# Design review: a nanobody against a winged helix DNA-binding domain-containing protein

Target sequence: MYNELDPVLSTPVRLAVVSALIKMKQADFSYLMEITKTTQGNLSHQLKKLNEAEYIEVIKTFKGNYPHTICKLTAKGRKAFEKYVEDIKKYLHL

Starting nanobody, numbered sequentially along the chain: DVQLQESGGGLVQAGGSLRLSCAASGSLFSMYAVGWWRQAPGKEREFVARILNGEEIVLADSVKGRFTISIDSAENTLALQMNRLKPEDTAVYYCFAYTLLLYWGQGTQVTVSS

Structure prediction before any mutation:
């Protein structure tokens, strides 16, 4: 009895981003680069996918004149992650 | 990924004018911000100008009244019109684009002689 895992959360990078944002109020692009250990282009692509699914909010701003991208988890994203955790328990025999 | 290519740099006498251009692989008008930074020898990159959401212009104080930034939507190029140039404007000028990421061009040299 294996429920389909949410395909938006079924990649290492997107899952890591959402998992980190569960614990944090917000995270900037450089921090997310650090924890996911992926390329800048791949992280940008994955954040776009999460934003399109409405799982995260992407805030584009400036620190002085320098661009500063901030991500926050939405209520929809939090619920999707909690469901993903419950669904994956069956795969892990928990 | 956004690819950016600057052109229009060169040598110009103080008081003169120069027009820089930046070609982009994606629609400049739809990007969150596009603009110019510059780097003089031995200095950090400094902000020159940007356009937000294809509409809102921000200029560094040091270039206000002398520089104008614009997008040519027909050619999909970003322009920097530089008037009343000073030797202090000598630098490598970089085009940038801000989507989720910050992309840079290769830079074009501007040299202003006294």
């Amino acid at each position: 009895m294996y429920n389909e895992l949410d395909p938006v959360l079924s990649t290492p990078v997107r899952l890591a981003v959402v998992s980190a944002l569960i614990k944090m109020k917000q995270a900037d692009f450089s921090y997310l680069m650090e924890i996911t250990k992926t390329t800048q282009g791949n992280l940008s692509h994955q954040l776009k996918k999460l934003n399109e699914a409405e799982y995260i909010e992407v805030i584009k701003t400036f620190k002085g004149n320098y661009p500063h991208t901030i991500c926050k988890l939405t209520a929809k994203g939090r619920k999707a992650f909690e469901k993903y955790v419950e669904d994956i328990k069956k795969y892990l025999h928990l | 990924d956004v690819q950016l290519q600057e052109s229009g740099g060169g040598l110009v006498q103080a008081g003169g004018s120069l027009r820089l251009s930046c070609a982009a692989s994606g629609s400049l008008f739809s990007m969150y911000a596009v603009g110019w930074w510059r780097q003089a020898p031995g200095k950090e990159r400094e902000f020159v100008a940007r356009i937000l959401n294809g509409e809102e212009i921000v200029l560094a104080d040091s270039v206000k009244g002398r520089f104008t930034i614009s997008i040519d939507s027909a050619e999909n190029t970003l322009a920097l019109q530089m008037n009343r140039l000073k030797p202090e404007d000598t630098a490598v000028y970089y085009c940038f684009a801000y989507t989720l990421l910050l992309y840079w061009g290769q830079g074009t040299q501007v040299t202003v002689s006294s």

All structures and outcomes below were computational predictions, and none was tested experimentally.

## L100->I + L101->Q

With L100->I + L101->Q, the complex was predicted to be far tighter than with the starting nanobody. In CDR3, L100 had rested against target S44, K48 and V58. I100 gave up S44, kept the others, reached target F29 and L47, and formed a backbone hydrogen bond to target T69. Q101 retained the leucine's contacts with target F29, Q40 and S44, a partly polar patch suited to an amide.

Isoleucine's branching may have fitted the hydrophobic helical residues better, although neither mutation was tested alone. This candidate became the working design.

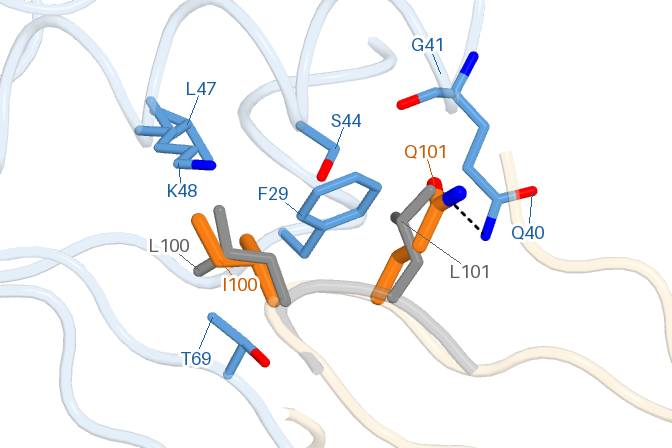
L100->I + L101->Q near target F29, Q40, S44, L47, K48 and T69, with old side chains gray, new ones orange and target residues blue. Throughout, dashed lines are the polar contacts of just the one model drawn; the text goes by what most predictions agree on, which may be fewer bonds.

## Y98->L + L102->K

In the Y98->L + L102->K candidate, predicted recognition of the target was far poorer than in the working design. In CDR3, Y98 had lain against target K60, F62 and P67, hydrogen bonding to T69 and the backbone of T61 and H68. Binder L102 had covered target Y66 and P67.

The candidate could not be placed reliably, so its contacts were unknown. Removing an aromatic ring and putting a charge beside a hydrophobic patch were both plausible costs.

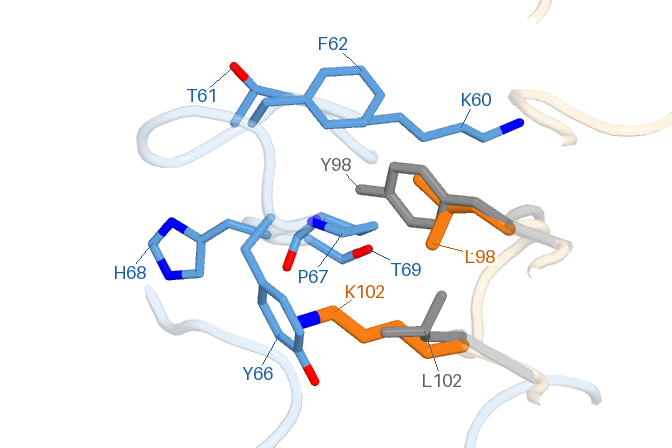
Y98->L + L102->K laid onto the working design's pose, beside target K60, F62, Y66, P67 and T69.

## T99->R + L102->Y

For T99->R + L102->Y, computed binding deteriorated sharply relative to the working design. In CDR3, T99 had only grazed target K60, whereas R99 made a backbone hydrogen bond to it. Y102 kept the contacts with target Y66 and P67 and added a hydrogen bond to the P67 backbone.

Binder Y98 gained contact with target H68, and binder I100 with target T69, but Y98 lost its contacts with K60 and F62 and its bond to T61. That disturbance, or arginine's positive charge near a lysine, may have outweighed the gains.

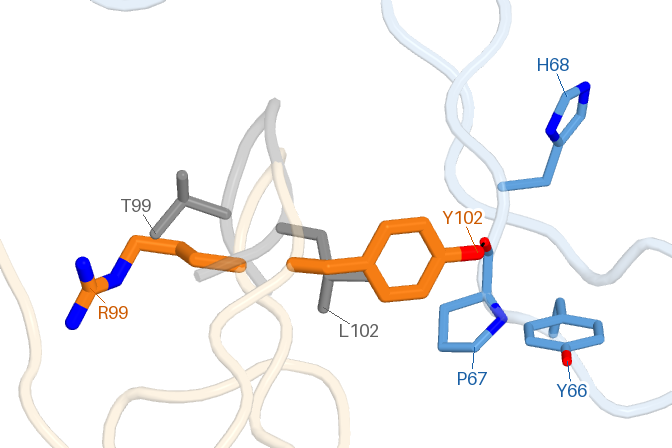
T99->R + L102->Y with target Y66, P67 and H68.

## T99->I + I100->Y

Candidate T99->I + I100->Y was modelled as a severely compromised binder beside the working design. I99 gained a backbone hydrogen bond to target K60. Y100 preserved the isoleucine's contacts and added target S44, which binder Q101 lost. These changes did not explain so large a drop, though tyrosine may have been too bulky for the site.

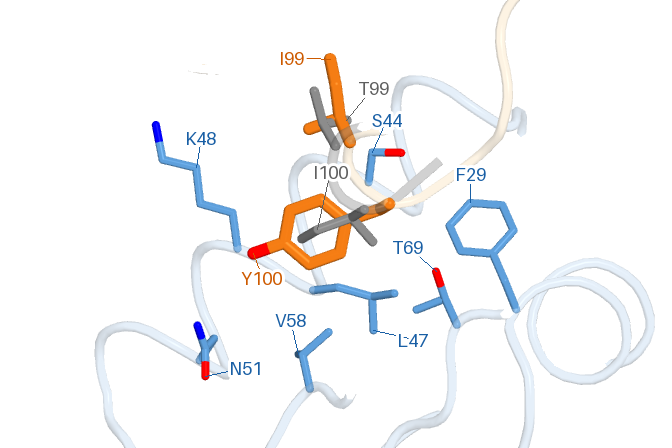
T99->I + I100->Y with target F29, S44, L47, K48, V58 and T69.

## Y98->R + L102->Y

Predicted binding by Y98->R + L102->Y trailed far behind that of the working design, and no dependable bound structure emerged. Arginine replaced the ring that had met target K60, F62 and P67 with a flexible, positive side chain, probably a poor match beside K60. The larger residue at binder position 102, which had faced target Y66 and P67, could also have contributed.

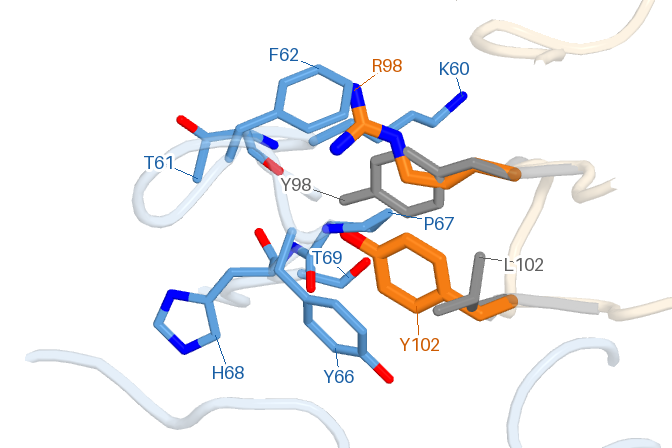
Y98->R + L102->Y laid onto the working design's pose, beside target K60, F62, Y66, P67 and H68.

## Y98->W + Q101->L

The complex bearing Y98->W + Q101->L was expected to be far looser than that of the working design, and its geometry was too uncertain to assign contacts. L101 had been accommodated against target F29, Q40 and S44 in the starting nanobody. Suspicion therefore fell more on tryptophan, which is larger than tyrosine and lacks its hydroxyl, but the effects were not separated.

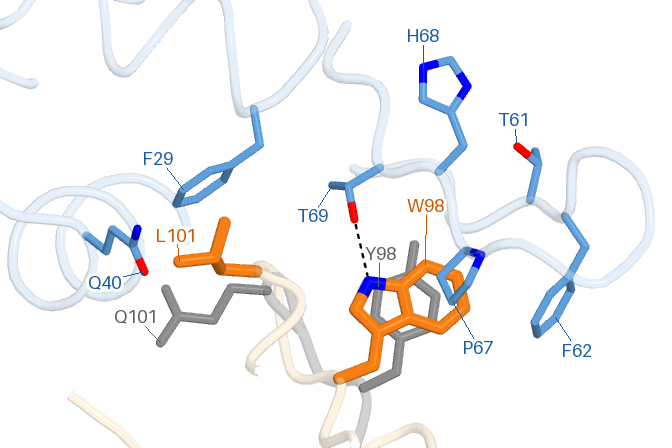
Y98->W + Q101->L with target F29, Q40, F62, P67 and T69.

## Y98->N + L102->S

With Y98->N + L102->S, modelled recognition was much poorer than with the working design. No trustworthy binding arrangement was found. Both replacements were small and polar, and presumably could not supply the nonpolar surface that binder Y98 and L102 had offered to target F62, Y66 and P67.

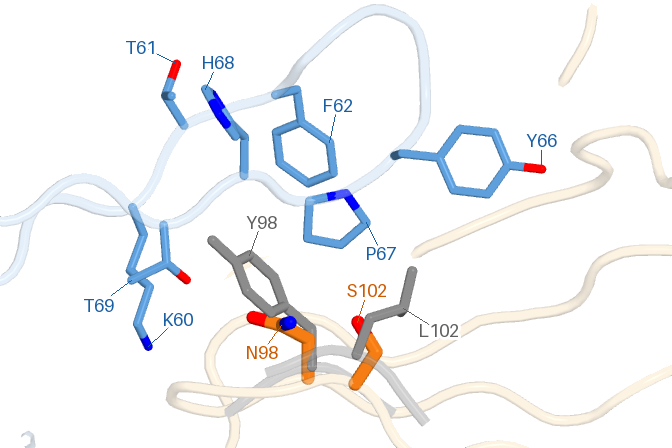
Y98->N + L102->S with target K60, F62, Y66, P67 and T69.

## M31->F + L52->V

For M31->F + L52->V, predicted binding improved relative to the working design. Position 31 in CDR1 made no consistent target contact as either methionine or phenylalanine. In CDR2, V52 touched target F62 as leucine had, so a shorter hydrophobic side chain appeared sufficient there. The contacts did not explain the gain. Both mutations were carried into the working design.

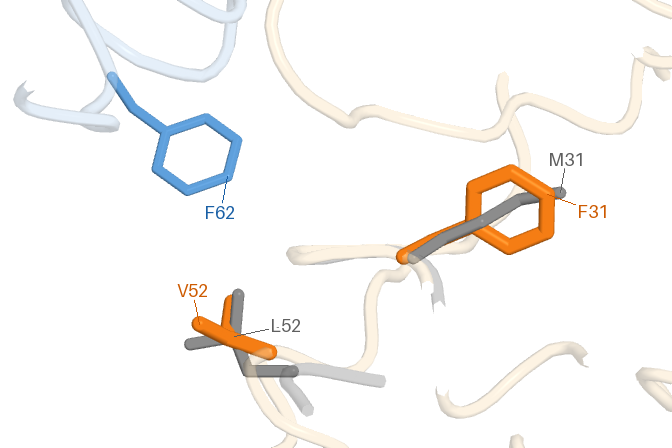
M31->F + L52->V with target F62.

## Y32->E + T99->Y

Candidate Y32->E + T99->Y behaved in the predictions as a weaker binder than the working design. In CDR1, Y32 had contacted target K60 and F62 and hydrogen bonded to the K60 backbone. E32 kept only the K60 contact, forming no salt bridge despite its charge.

Binder Y99 settled against target K60, and binder A33 reached target F62. These additions may not have made up for the ring and hydrogen bond lost at position 32.

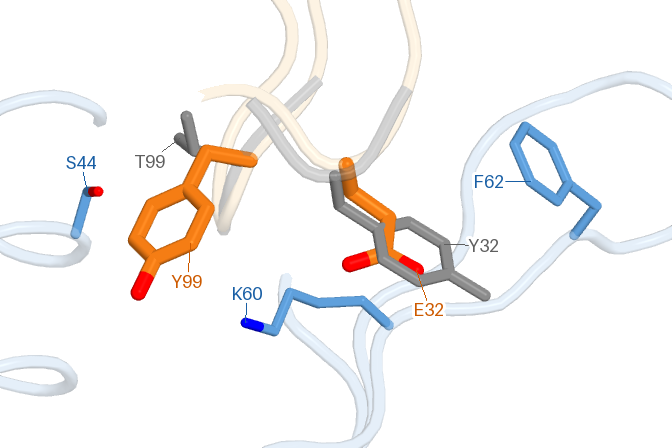
Y32->E + T99->Y with target S44, K60 and F62.

## G54->N + T99->D

Computed binding by G54->N + T99->D surpassed that of the working design. Where binder T99 had only brushed target K60 and T69, D99 formed a salt bridge with K60. Position 54 in CDR2 had no lasting target contact before or after. Binder A33 gained contact with target F62, while binder Y32 lost its hydrogen bond to the K60 backbone.

Pairing a carboxylate with the lysine was the likeliest explanation, although a contribution from N54 could not be excluded. Both mutations joined the working design.

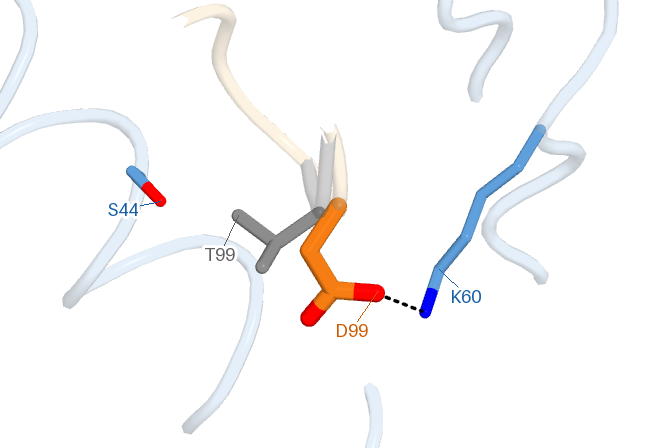
T99->D with target S44 and K60.

## Y32->R + L102->P

With Y32->R + L102->P, the complex was predicted to be looser than with the working design. R32 touched target K60 and bonded to its backbone, but lacked the tyrosine's contact with target F62. P102 kept target Y66 and lost target P67. Each mutation thus reduced contact with a nonpolar ring, a plausible cost, and proline may also have constrained the CDR3 backbone.

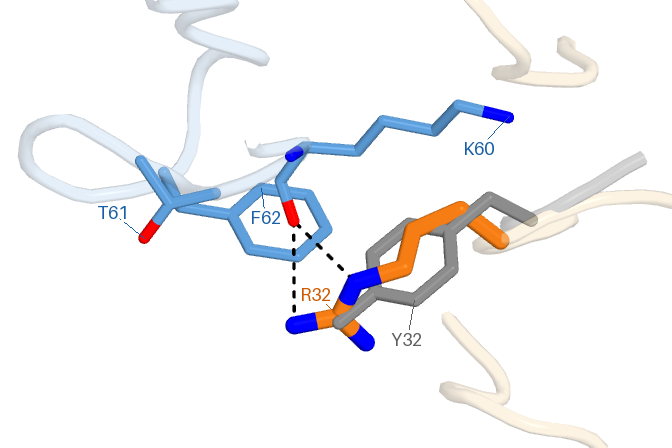
Y32->R with target K60, T61 and F62.

## Y98->F + D99->L

In the Y98->F + D99->L candidate, predicted recognition was poorer than in the working design. F98 lay against target K60, P67 and H68, but lost target F62 and the hydrogen bonds to T61, H68 and T69. L99 only skimmed target K60 and T69, and the salt bridge was gone. Nonpolar contact seemed an inadequate substitute for these polar interactions, though the loss could not be divided between the mutations.

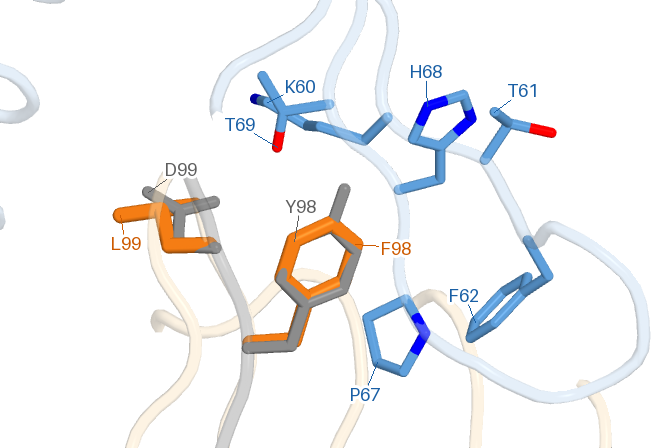
Y98->F + D99->L with target K60, T61, F62, P67, H68 and T69.

## Y98->V + L102->K

For Y98->V + L102->K, modelled binding deteriorated greatly against the working design. Of the tyrosine's network, V98 retained only contact with target P67. K102 also touched P67 but lost target Y66.

Elsewhere, binder Y32 gained contact with target T61 and a bond to the K60 backbone, while binder R50 lost its bond to the backbone of target N65. Valine was probably too short to span the tyrosine's site, and lysine a poorer partner for Y66 than leucine.

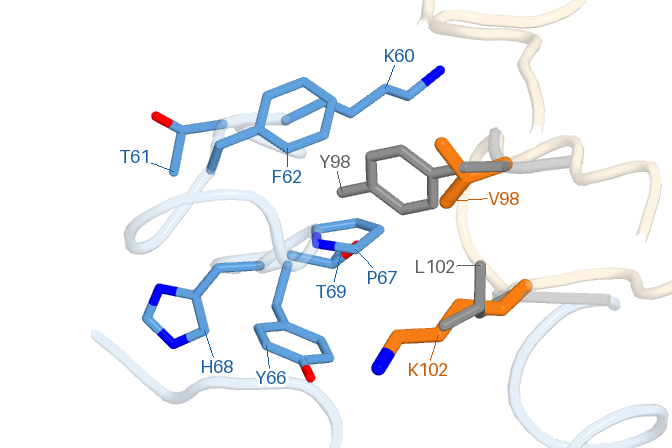
Y98->V + L102->K with target K60, T61, F62, Y66 and P67.

## V52->Q + Y98->T

Candidate V52->Q + Y98->T was computed to be a compromised binder compared with the working design. Polar Q52 scarcely reached target F62, which valine had contacted. T98 kept only target P67, suggesting that a hydroxyl on a short side chain could not stand in for tyrosine's.

Binder R50 again lost its bond to the target N65 backbone. Binder Y32 bonded to the target K60 backbone, and binder F96 and D99 gained contact with target P67 and K60 respectively, apparently without fully compensating.

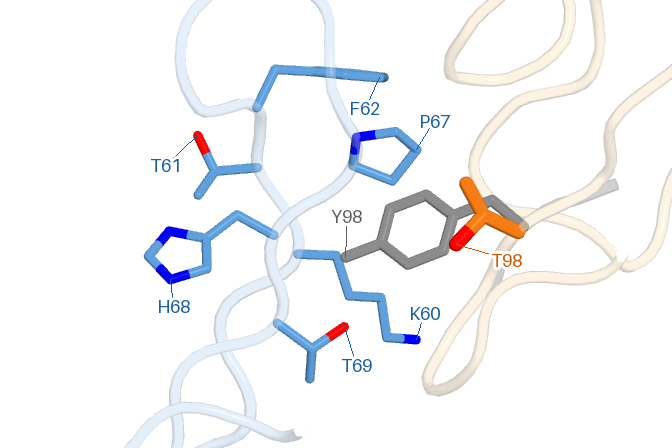
Y98->T with target K60, T61, F62, P67, H68 and T69.

## R50->F + Y98->W

Predicted binding by R50->F + Y98->W fell far short of the working design's. In CDR2, F50 still met target F62 but lost arginine's hydrogen bonds to the side chain and backbone of target N65. W98 contacted target K60, T61, F62 and P67 and bonded to T69, but no longer to the T61 and H68 backbone.

Binder Y32 and A33 lost target F62, and framework F47 lost target N65, while binder W37 and W104 gained target P67 and Y66 respectively. The added aromatic bulk may have shifted the interface at the expense of its hydrogen bonds.

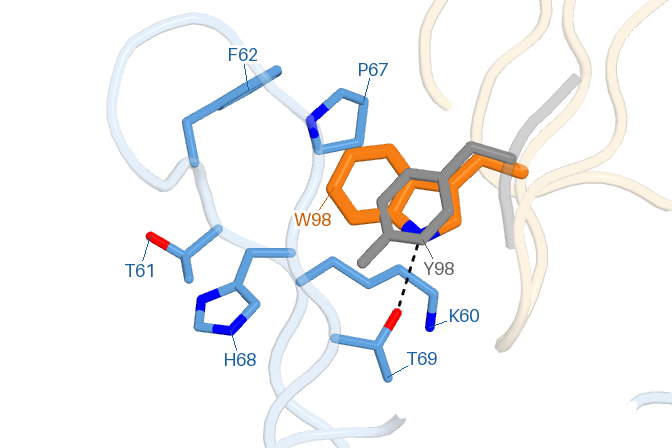
Y98->W with target K60, T61, F62, P67, H68 and T69.

## Y32->F + Y98->P

The complex bearing Y32->F + Y98->P was expected to be much looser than that of the working design. F32 kept target K60 and F62 and added T61, whereas P98 touched only target P67. Binder F96 also reached P67, and binder D99 gained a backbone hydrogen bond to target T69. With the contacts at position 32 preserved, the loss of the Y98 network seemed the more probable cause.

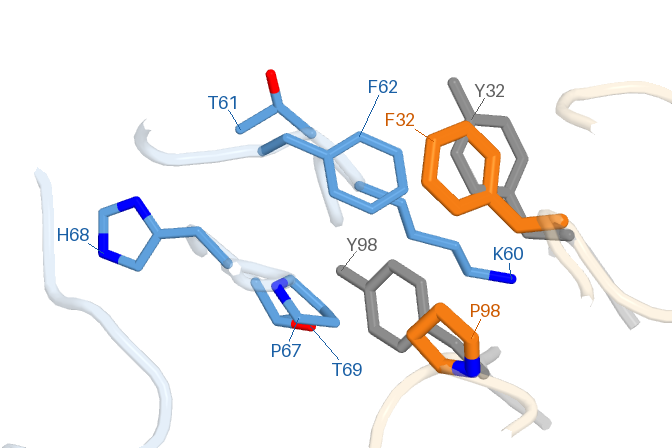
Y32->F + Y98->P with target K60, T61, F62, P67 and T69.

## Y98->E + I100->Y

With Y98->E + I100->Y, computed recognition was far poorer than with the working design, and the nanobody could not be positioned with confidence. Glutamate removed the ring that had met target F62 and P67. Tyrosine added bulk where binder I100 had fitted among target F29, S44, L47 and K48. Either mutation could have been responsible.

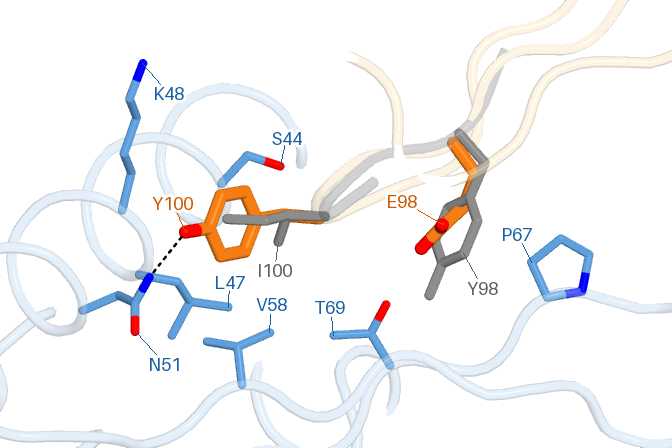
Y98->E + I100->Y with target S44, L47, K48, P67 and T69.

## M31->F + L52->V + G54->N + T99->D + L100->I + L101->Q

The best design overall carried these mutations. It was predicted to bind far better than the starting nanobody, with a confidently modelled interface.

Final sequence: DVQLQESGGGLVQAGGSLRLSCAASGSLFSFYAVGWWRQAPGKEREFVARIVNNEEIVLADSVKGRFTISIDSAENTLALQMNRLKPEDTAVYYCFAYDIQLYWGQGTQVTVSS

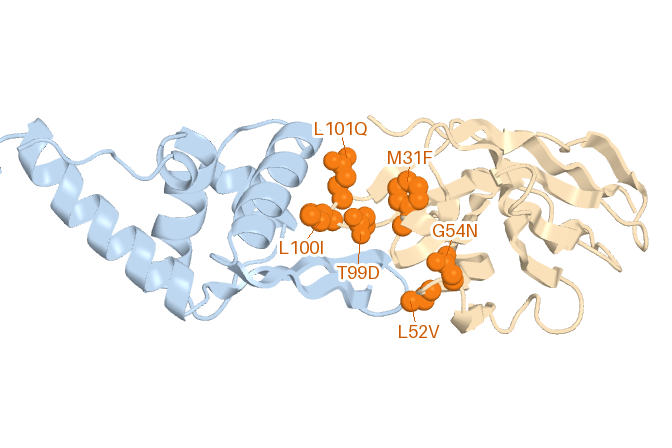
The whole final complex, with the target pale blue, the binder pale orange and side chains that differ from the start as orange spheres.

## What the target wanted from a binder

The predictions favored an interface centered on CDR3, with tyrosine at binder position 98 joining ring contacts at target K60, F62 and P67 to hydrogen bonds at T61, H68 and T69. Beside it, they favored an acidic D99 opposite target K60 and a branched, hydrophobic I100 against target F29 and L47. Binder Q101 suited the partly polar patch at target Q40 and S44, and aliphatic L102 covered target Y66 and P67.

Outside CDR3, the favored design surrounded target F62 with an aromatic Y32, small nonpolar A33 and V52, and R50, which also hydrogen bonded to target N65. Framework W37 and F47 supported that target loop. Binder F31 and N54 had no clear interface role.

Every candidate that replaced binder Y98 or L102 was predicted to bind less well, as were those with tyrosine at 100, a charge at 32, glutamine at 52, phenylalanine at 50, or arginine or a bulky uncharged residue at 99. Because the mutations came in pairs, these were cautions rather than isolated effects, and the best supported was to keep Y98.